The target is a YopX family protein from the Bacillus cereus group, possibly a single domain of it.

Target sequence: MDKNIVFEAKKDIYWEDWGHLRKIFLKGRIYQGTLHKNGKVTAETPYYEGISDYVDLDSIEIRFKIHDWVIHEEIQSVFRILEVYDFNGLAFLRDDCGDTGDIEAIEKCRLATEEEIEKEKLRRKREKVWSHI

The binder is a helical miniprotein of 90 residues, starting from: SREFTEEEQLEIIRNLLRRLVAEEGIEPFFESDSDSEEDEEELRKIRQKFGNRLAEYLQEQGVEREVARRVLKRFLSLSKRELAALLRQN

The target's site spans strands bearing Tyr85, Phe87, Leu90 and Phe92, nearby loops and a short helical stretch. All structures and binding changes here are a computer model's predictions, not observations.

Each design mutates the parent, the best binder so far. Mutated positions are always the binder's, and the residues they contact are the target's.

## Design 1

Problem. In binder helix 4, Leu72 packs against Phe87, Leu90 and Phe92, Lys73 against Thr100, and Leu76 against Tyr85, Phe87, Phe92 and Thr100. What does L72Y/K73T/L76H do?

Solution. Predicted binding is far weaker, with no reliable pose. This greasy patch probably suits leucine better than polar rings.

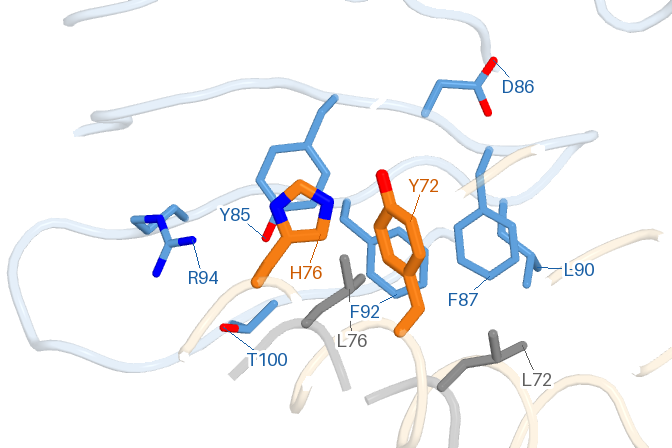
L76H and L72Y near target Tyr85, Phe87 and Phe92, with old side chains gray, new ones orange and target residues blue. These views use one predicted model apiece and draw its polar contacts as dashes; the text goes by what most predictions agree on, which may be fewer bonds.

## Design 2

Problem. In binder helix 3, Gln48 hydrogen-bonds to the Asp86 backbone and contacts Tyr85 and Phe87. Gly51 grazes Phe87, and Ala55 rests on it. How does Q48R/G51I/A55L fare?

Solution. It is expected to hurt badly, and no convincing complex forms. Larger side chains may crowd Phe87.

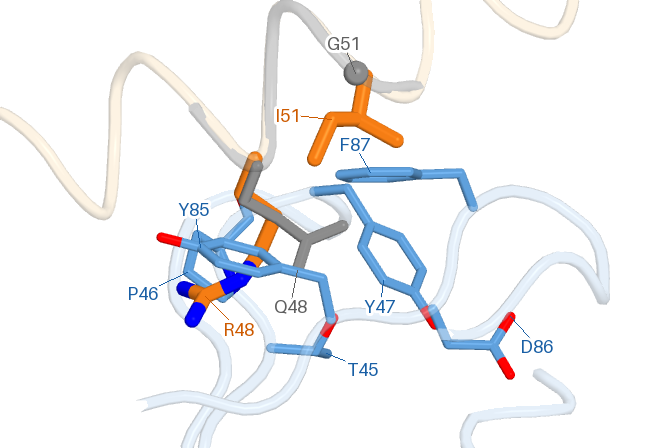
Q48R and G51I near target Tyr85, Asp86 and Phe87.

## Design 3

Problem. Leu20 has no lasting contact, Lys45 brushes Glu44, and Asn52 brushes Asp86 and Phe87. Arg69 lies on Leu90 and Phe92 and pairs with Asp102. What follows from L20Y/K45R/N52D/R69L?

Solution. The design is predicted to bind more tightly and becomes the parent. Leu69 contacts Leu90, Phe92 and Ala105, Arg45 reaches Glu49, and binder Arg65 gains a salt bridge to Glu107. Tyr20 and Asp52 make little or no contact. Leucine plausibly suits the nonpolar patch, though no mutation is tested alone.

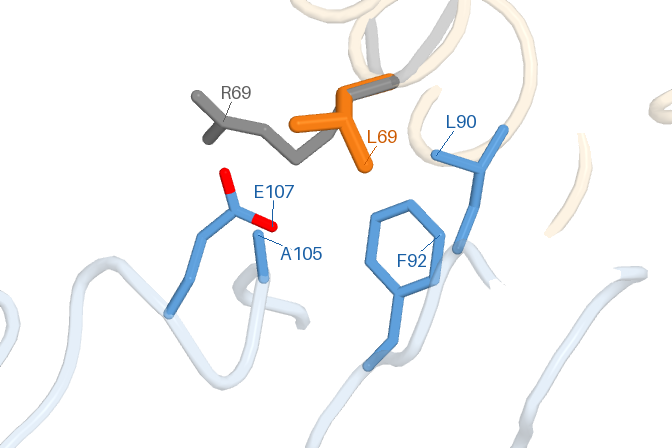
R69L near target Leu90, Phe92 and Ala105.

## Design 4

Problem. Gln48, Gly51, Ala55 and Leu72 all border Phe87. What is the effect of Q48Y/G51Y/A55I/L72Y?

Solution. Predicted binding is much weaker, and the pose is uncertain. There is probably no room for so much bulk around Phe87.

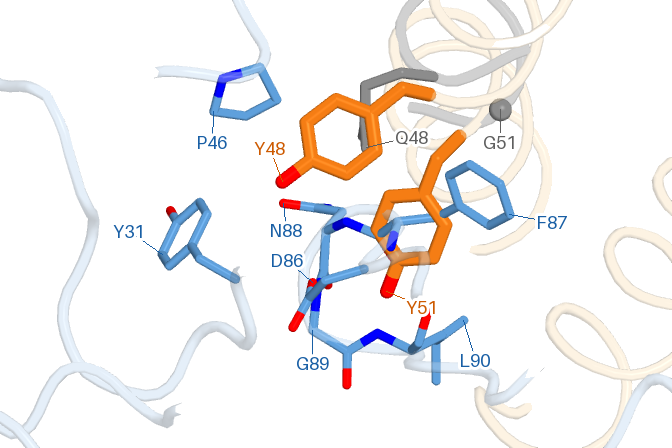
Q48Y and G51Y near target Pro46, Asp86 and Phe87.

## Design 5

Problem. Arg44 pairs with Glu83, Arg45 touches Glu49, and Gln48 bonds to the Asp86 backbone. Glu66 pairs with Lys108 but sits near Glu107. Does R44S/R45L/Q48E/E66R help or hurt?

Solution. It is expected to hurt greatly, leaving no dependable pose. Removing positive charges and adding a negative one beside acidic target residues is a likely cause.

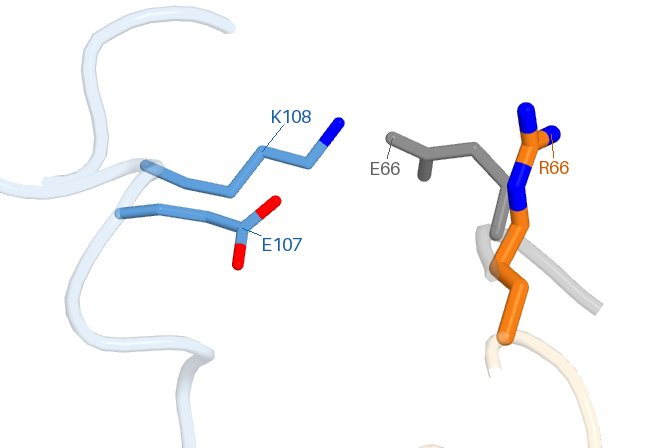
E66R near target Glu107 and Lys108.

## Design 6

Problem. Leu72 and Leu76 share Phe87 and Phe92, while Glu82 has no stable contact. How does L72S/L76V/E82N compare?

Solution. It is predicted to bind far more weakly and cannot be placed with confidence. Shorter side chains probably leave the aromatic patch poorly covered.

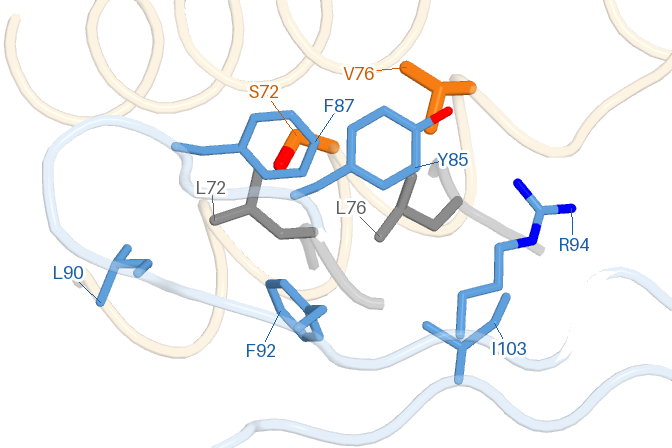
L76V and L72S near target Phe87, Leu90 and Phe92.

## Design 7

Problem. Glu41 has no lasting contact, Lys49 skims Tyr47, and Ala68 skims Leu90. What comes of E41R/K49R/A68K?

Solution. Predicted binding is stronger, and this becomes the parent. Lys68 packs against Leu90, Arg49 grazes Pro46, Tyr48 and Glu49, and Arg41 still has no steady partner. Binder Gln59 loses Asn88. Extra packing and more positive charge facing an acidic target may both contribute.

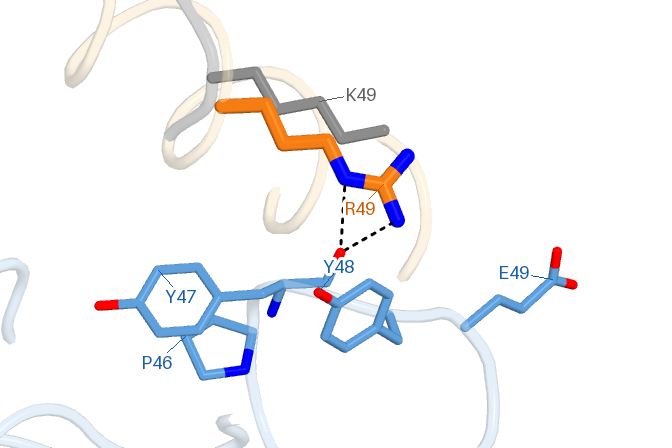
K49R near target Pro46, Tyr47, Tyr48 and Glu49.

## Design 8

Problem. Arg49 and Asp52 only brush the target, and Glu66 pairs with Lys108. What does R49F/D52M/E66S change?

Solution. The design is predicted to bind much more weakly. Phe49 packs against Tyr48 and Glu49, and Met52 against Phe87 and Asn88, but Ser66 loses the salt bridge and binder Ala55 leaves Phe87. The new packing may displace the old.

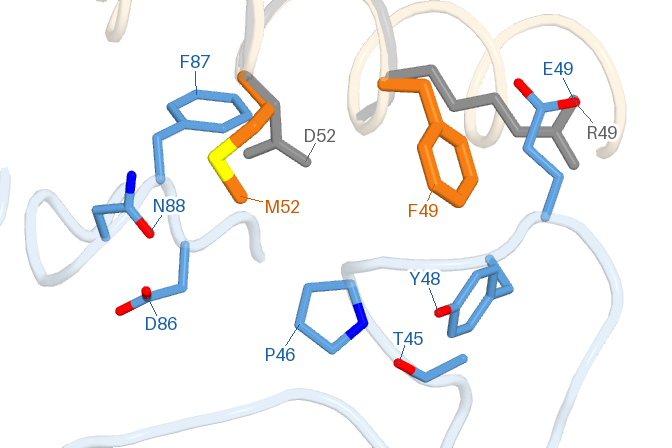
D52M and R49F near target Tyr48, Glu49, Phe87 and Asn88.

## Design 9

Problem. Arg44 engages Gln32, Glu83, the Val84 backbone and Tyr85. Gln48 bonds to the Asp86 backbone, and Lys73 touches Ile103 and pairs with Glu104. How does R44Y/Q48D/K73L fare?

Solution. Predicted binding is far weaker. Tyr44 keeps Val84 and Tyr85 but cannot form a salt bridge with Glu83. Asp48 loses the backbone bond, and Leu73 merely grazes Phe92. The lost polar pairings probably matter.

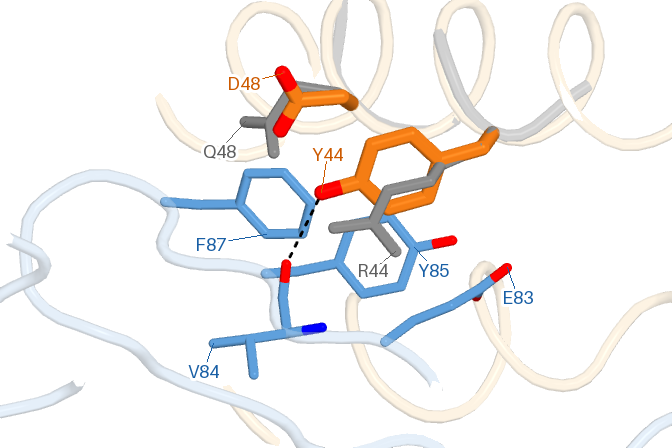
R44Y and Q48D near target Glu83, Val84, Tyr85 and Phe87.

## Design 10

Problem. Gln48 bonds to the Asp86 backbone, Asp52 brushes Asn88, Ala55 rests on Phe87, and Glu66 pairs with Lys108. Does Q48E/D52N/A55M/E66D help or hurt?

Solution. It is expected to hurt considerably. Asn52 gains a bond to the Asn88 backbone, but Glu48 loses Asp86, and Met55 and Asp66 have no steady partners. Unlike glutamine, glutamate has no side-chain donor, which may explain the lost bond.

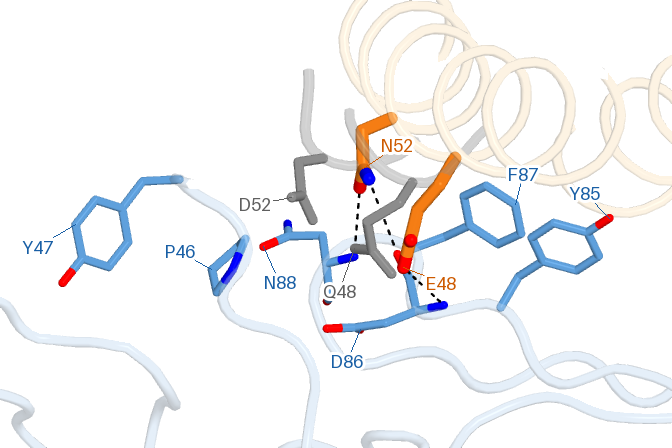
Q48E and D52N near target Tyr85, Asp86, Phe87 and Asn88.

## Design 11

Problem. Arg49 skims Glu49, Lys68 lies on Leu90, and Leu72 and Leu76 cover Phe87 and Phe92. What follows from R49I/K68G/L72Y/L76V?

Solution. Predicted binding is much weaker, with no trustworthy pose. Enlarging one leucine while shortening the other probably spoils a close fit.

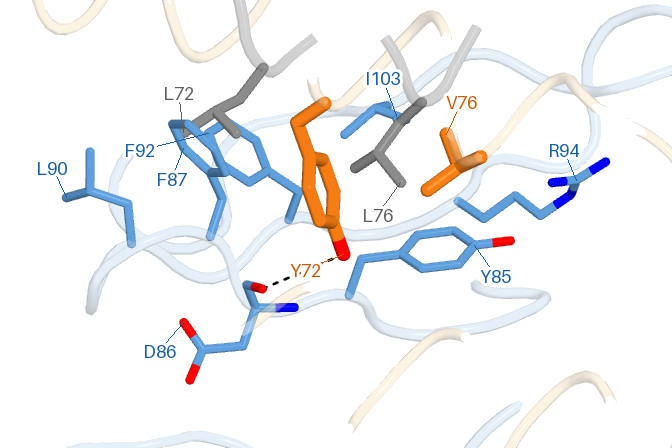
L76V and L72Y near target Tyr85, Phe87, Leu90 and Phe92.

## Design 12

Problem. Arg47 lies on Tyr85 near the like-charged Arg94, and Asp52 grazes Phe87. Glu66 pairs with Lys108, and Lys73 with Glu104. What does R47F/D52G/E66D/K73G do?

Solution. It is predicted to bind more weakly. Phe47 keeps Tyr85 without the repulsion, but the salt bridges from positions 66 and 73 vanish, and binder Arg44 loses Gln32, Val84 and Tyr85. These losses seem to outweigh the relief.

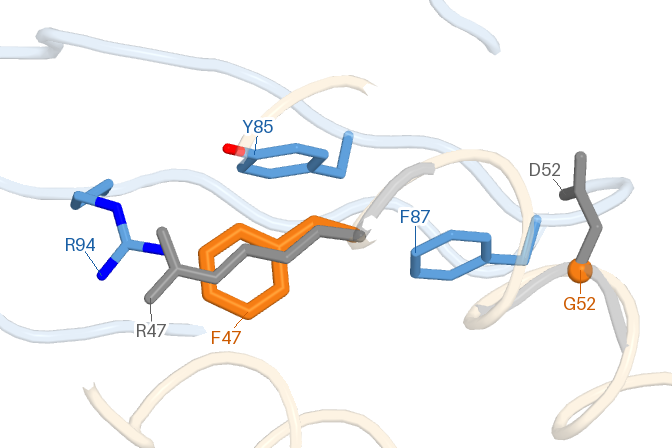
R47F and D52G near target Tyr85, Phe87 and Arg94.

## Design 13

Problem. Arg47 touches Tyr85, Arg65 engages the Gly89 backbone, Leu90 and Glu107, and Leu69 covers Leu90, Phe92 and Ala105. How does R47M/R65K/L69G compare?

Solution. The change is expected to hurt. Met47 keeps Tyr85 and Lys65 keeps Leu90 and Glu107, but the Gly89 bond goes. Gly69 hardly reaches the target, probably leaving a gap.

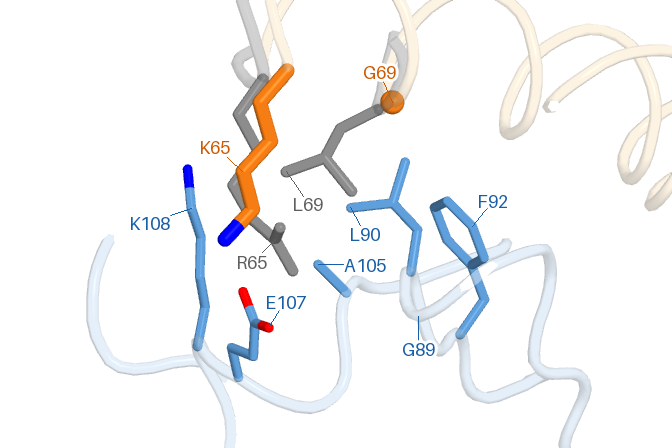
L69G and R65K near target Gly89, Leu90, Phe92 and Glu107.

## Design 14

Problem. Arg44 pairs with Glu83 and Arg45 with Glu49, while Gly51 and Leu76 border Phe87. What comes of R44H/R45E/G51K/L76I?

Solution. Predicted binding is far weaker, and no clear pose emerges. Charge reversal opposite Glu49, a weakened Glu83 pairing and crowding at Phe87 could each contribute.

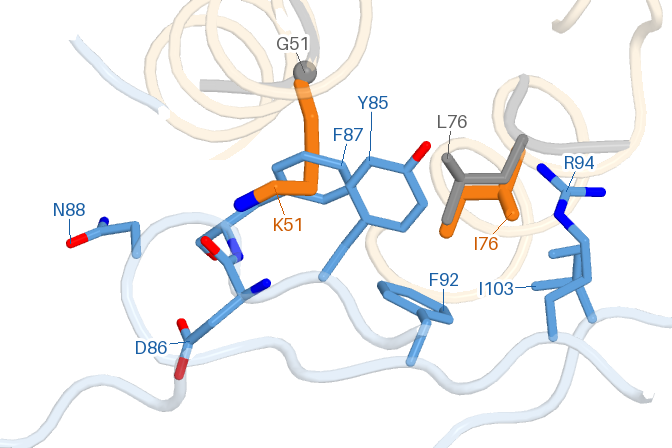
L76I and G51K near target Tyr85, Phe87 and Phe92.

## Design 15

Problem. Arg45 pairs with Glu49, Asp52 brushes Asn88, and Lys68 and Leu69 lie on Leu90. What is the effect of R45K/D52N/K68M/L69V?

Solution. The design is predicted to bind much more weakly. Met68 and Val69 keep Leu90, but Lys45 loses Glu49, Val69 trades Ala105 for Asp102, and binder Arg65 loses Gly89. The contacts do not fully explain so large a drop.

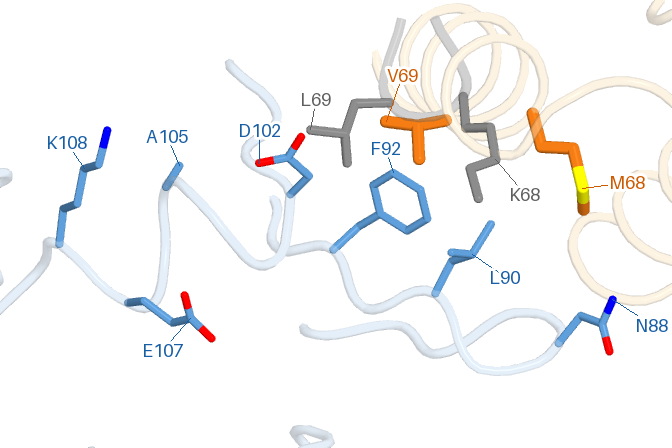
L69V and K68M near target Leu90, Phe92, Asp102 and Ala105.

## Design 16

Problem. Arg44 pairs with Glu83, Arg65 with Glu107, and Glu66 with Lys108. Does R44K/R65F/E66T help or hurt?

Solution. It is expected to hurt severely, with no settled pose. Phenylalanine and threonine cannot form salt bridges, and lysine probably cannot match arginine's spread of hydrogen bonds.

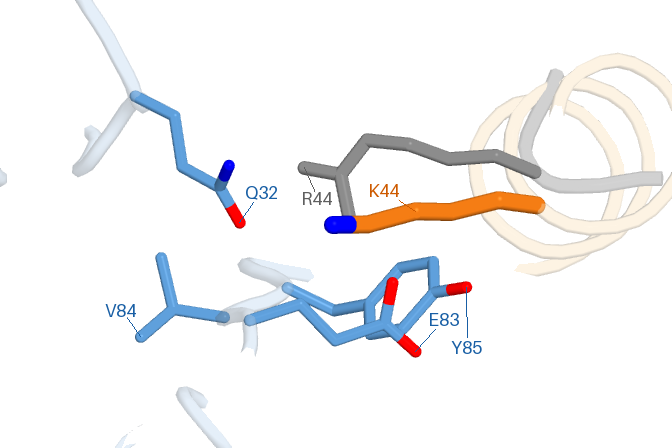
R44K near target Gln32, Glu83, Val84 and Tyr85.

## Design 17

Problem. Arg44 and Arg47 lie on Tyr85, while Gly51 and Asp52 graze Phe87. How does R44I/R47Q/G51P/D52N fare?

Solution. Predicted binding is much weaker. Pro51 and Asn52 pack against Phe87, but Ile44 and Gln47 lose contact, and binder Gln48 loses Pro46, Asp86 and Phe87. Proline may also distort helix 3.

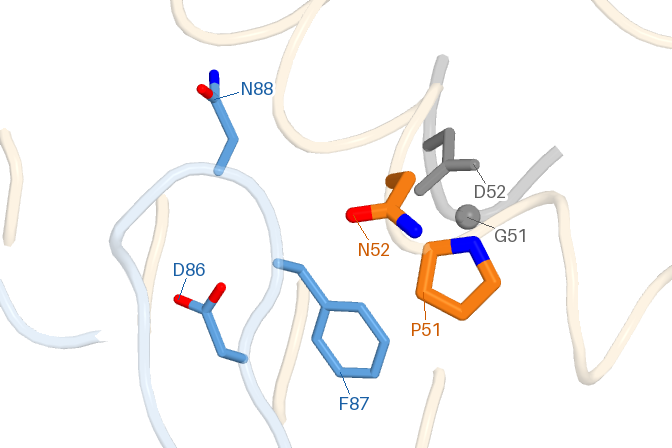
D52N and G51P near target Asp86, Phe87 and Asn88.

## What the target wants

Design 7 is the best overall. It carries L20Y/E41R/K45R/K49R/N52D/A68K/R69L and is predicted to bind far more tightly than the starting binder, in a confidently modelled pose.

Final sequence: SREFTEEEQLEIIRNLLRRYVAEEGIEPFFESDSDSEEDERELRRIRQRFGDRLAEYLQEQGVEREVKLRVLKRFLSLSKRELAALLRQN

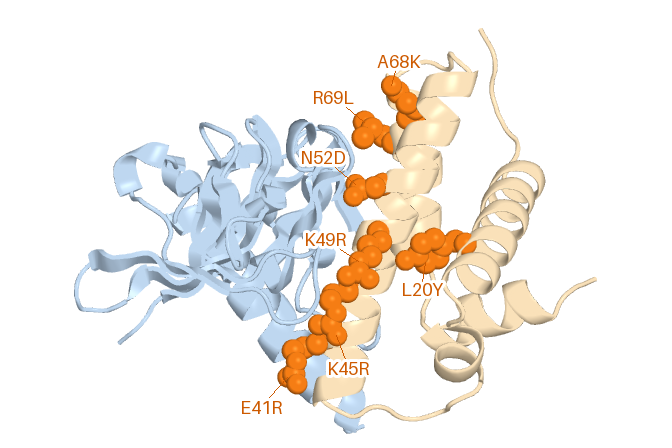
The final complex, with the target pale blue, the binder pale orange and side chains that differ from the start as orange spheres.

Because mutations came in groups, each position's role is inferred. The predictions favor leucines at binder positions 69, 72 and 76, covering the target's Tyr85, Phe87, Leu90 and Phe92. Every design that replaces Leu72 or Leu76 loses its reliable pose. Beside Phe87, they favor small binder residues, Gly51 and Ala55, and a neutral Gln48 that bonds to the Asp86 backbone.

Around this core, they favor long basic side chains facing target acids: Arg44 with Glu83, Arg45 with Glu49, Arg65 with Glu107, and Lys73 with Glu104. Binder Glu66 complements target Lys108, and binder Lys68 adds packing on Leu90. They disfavor extra bulk around Phe87, reshaped core leucines, acids at binder positions 45 and 48, and giving up salt bridges for nonpolar contact at the rim.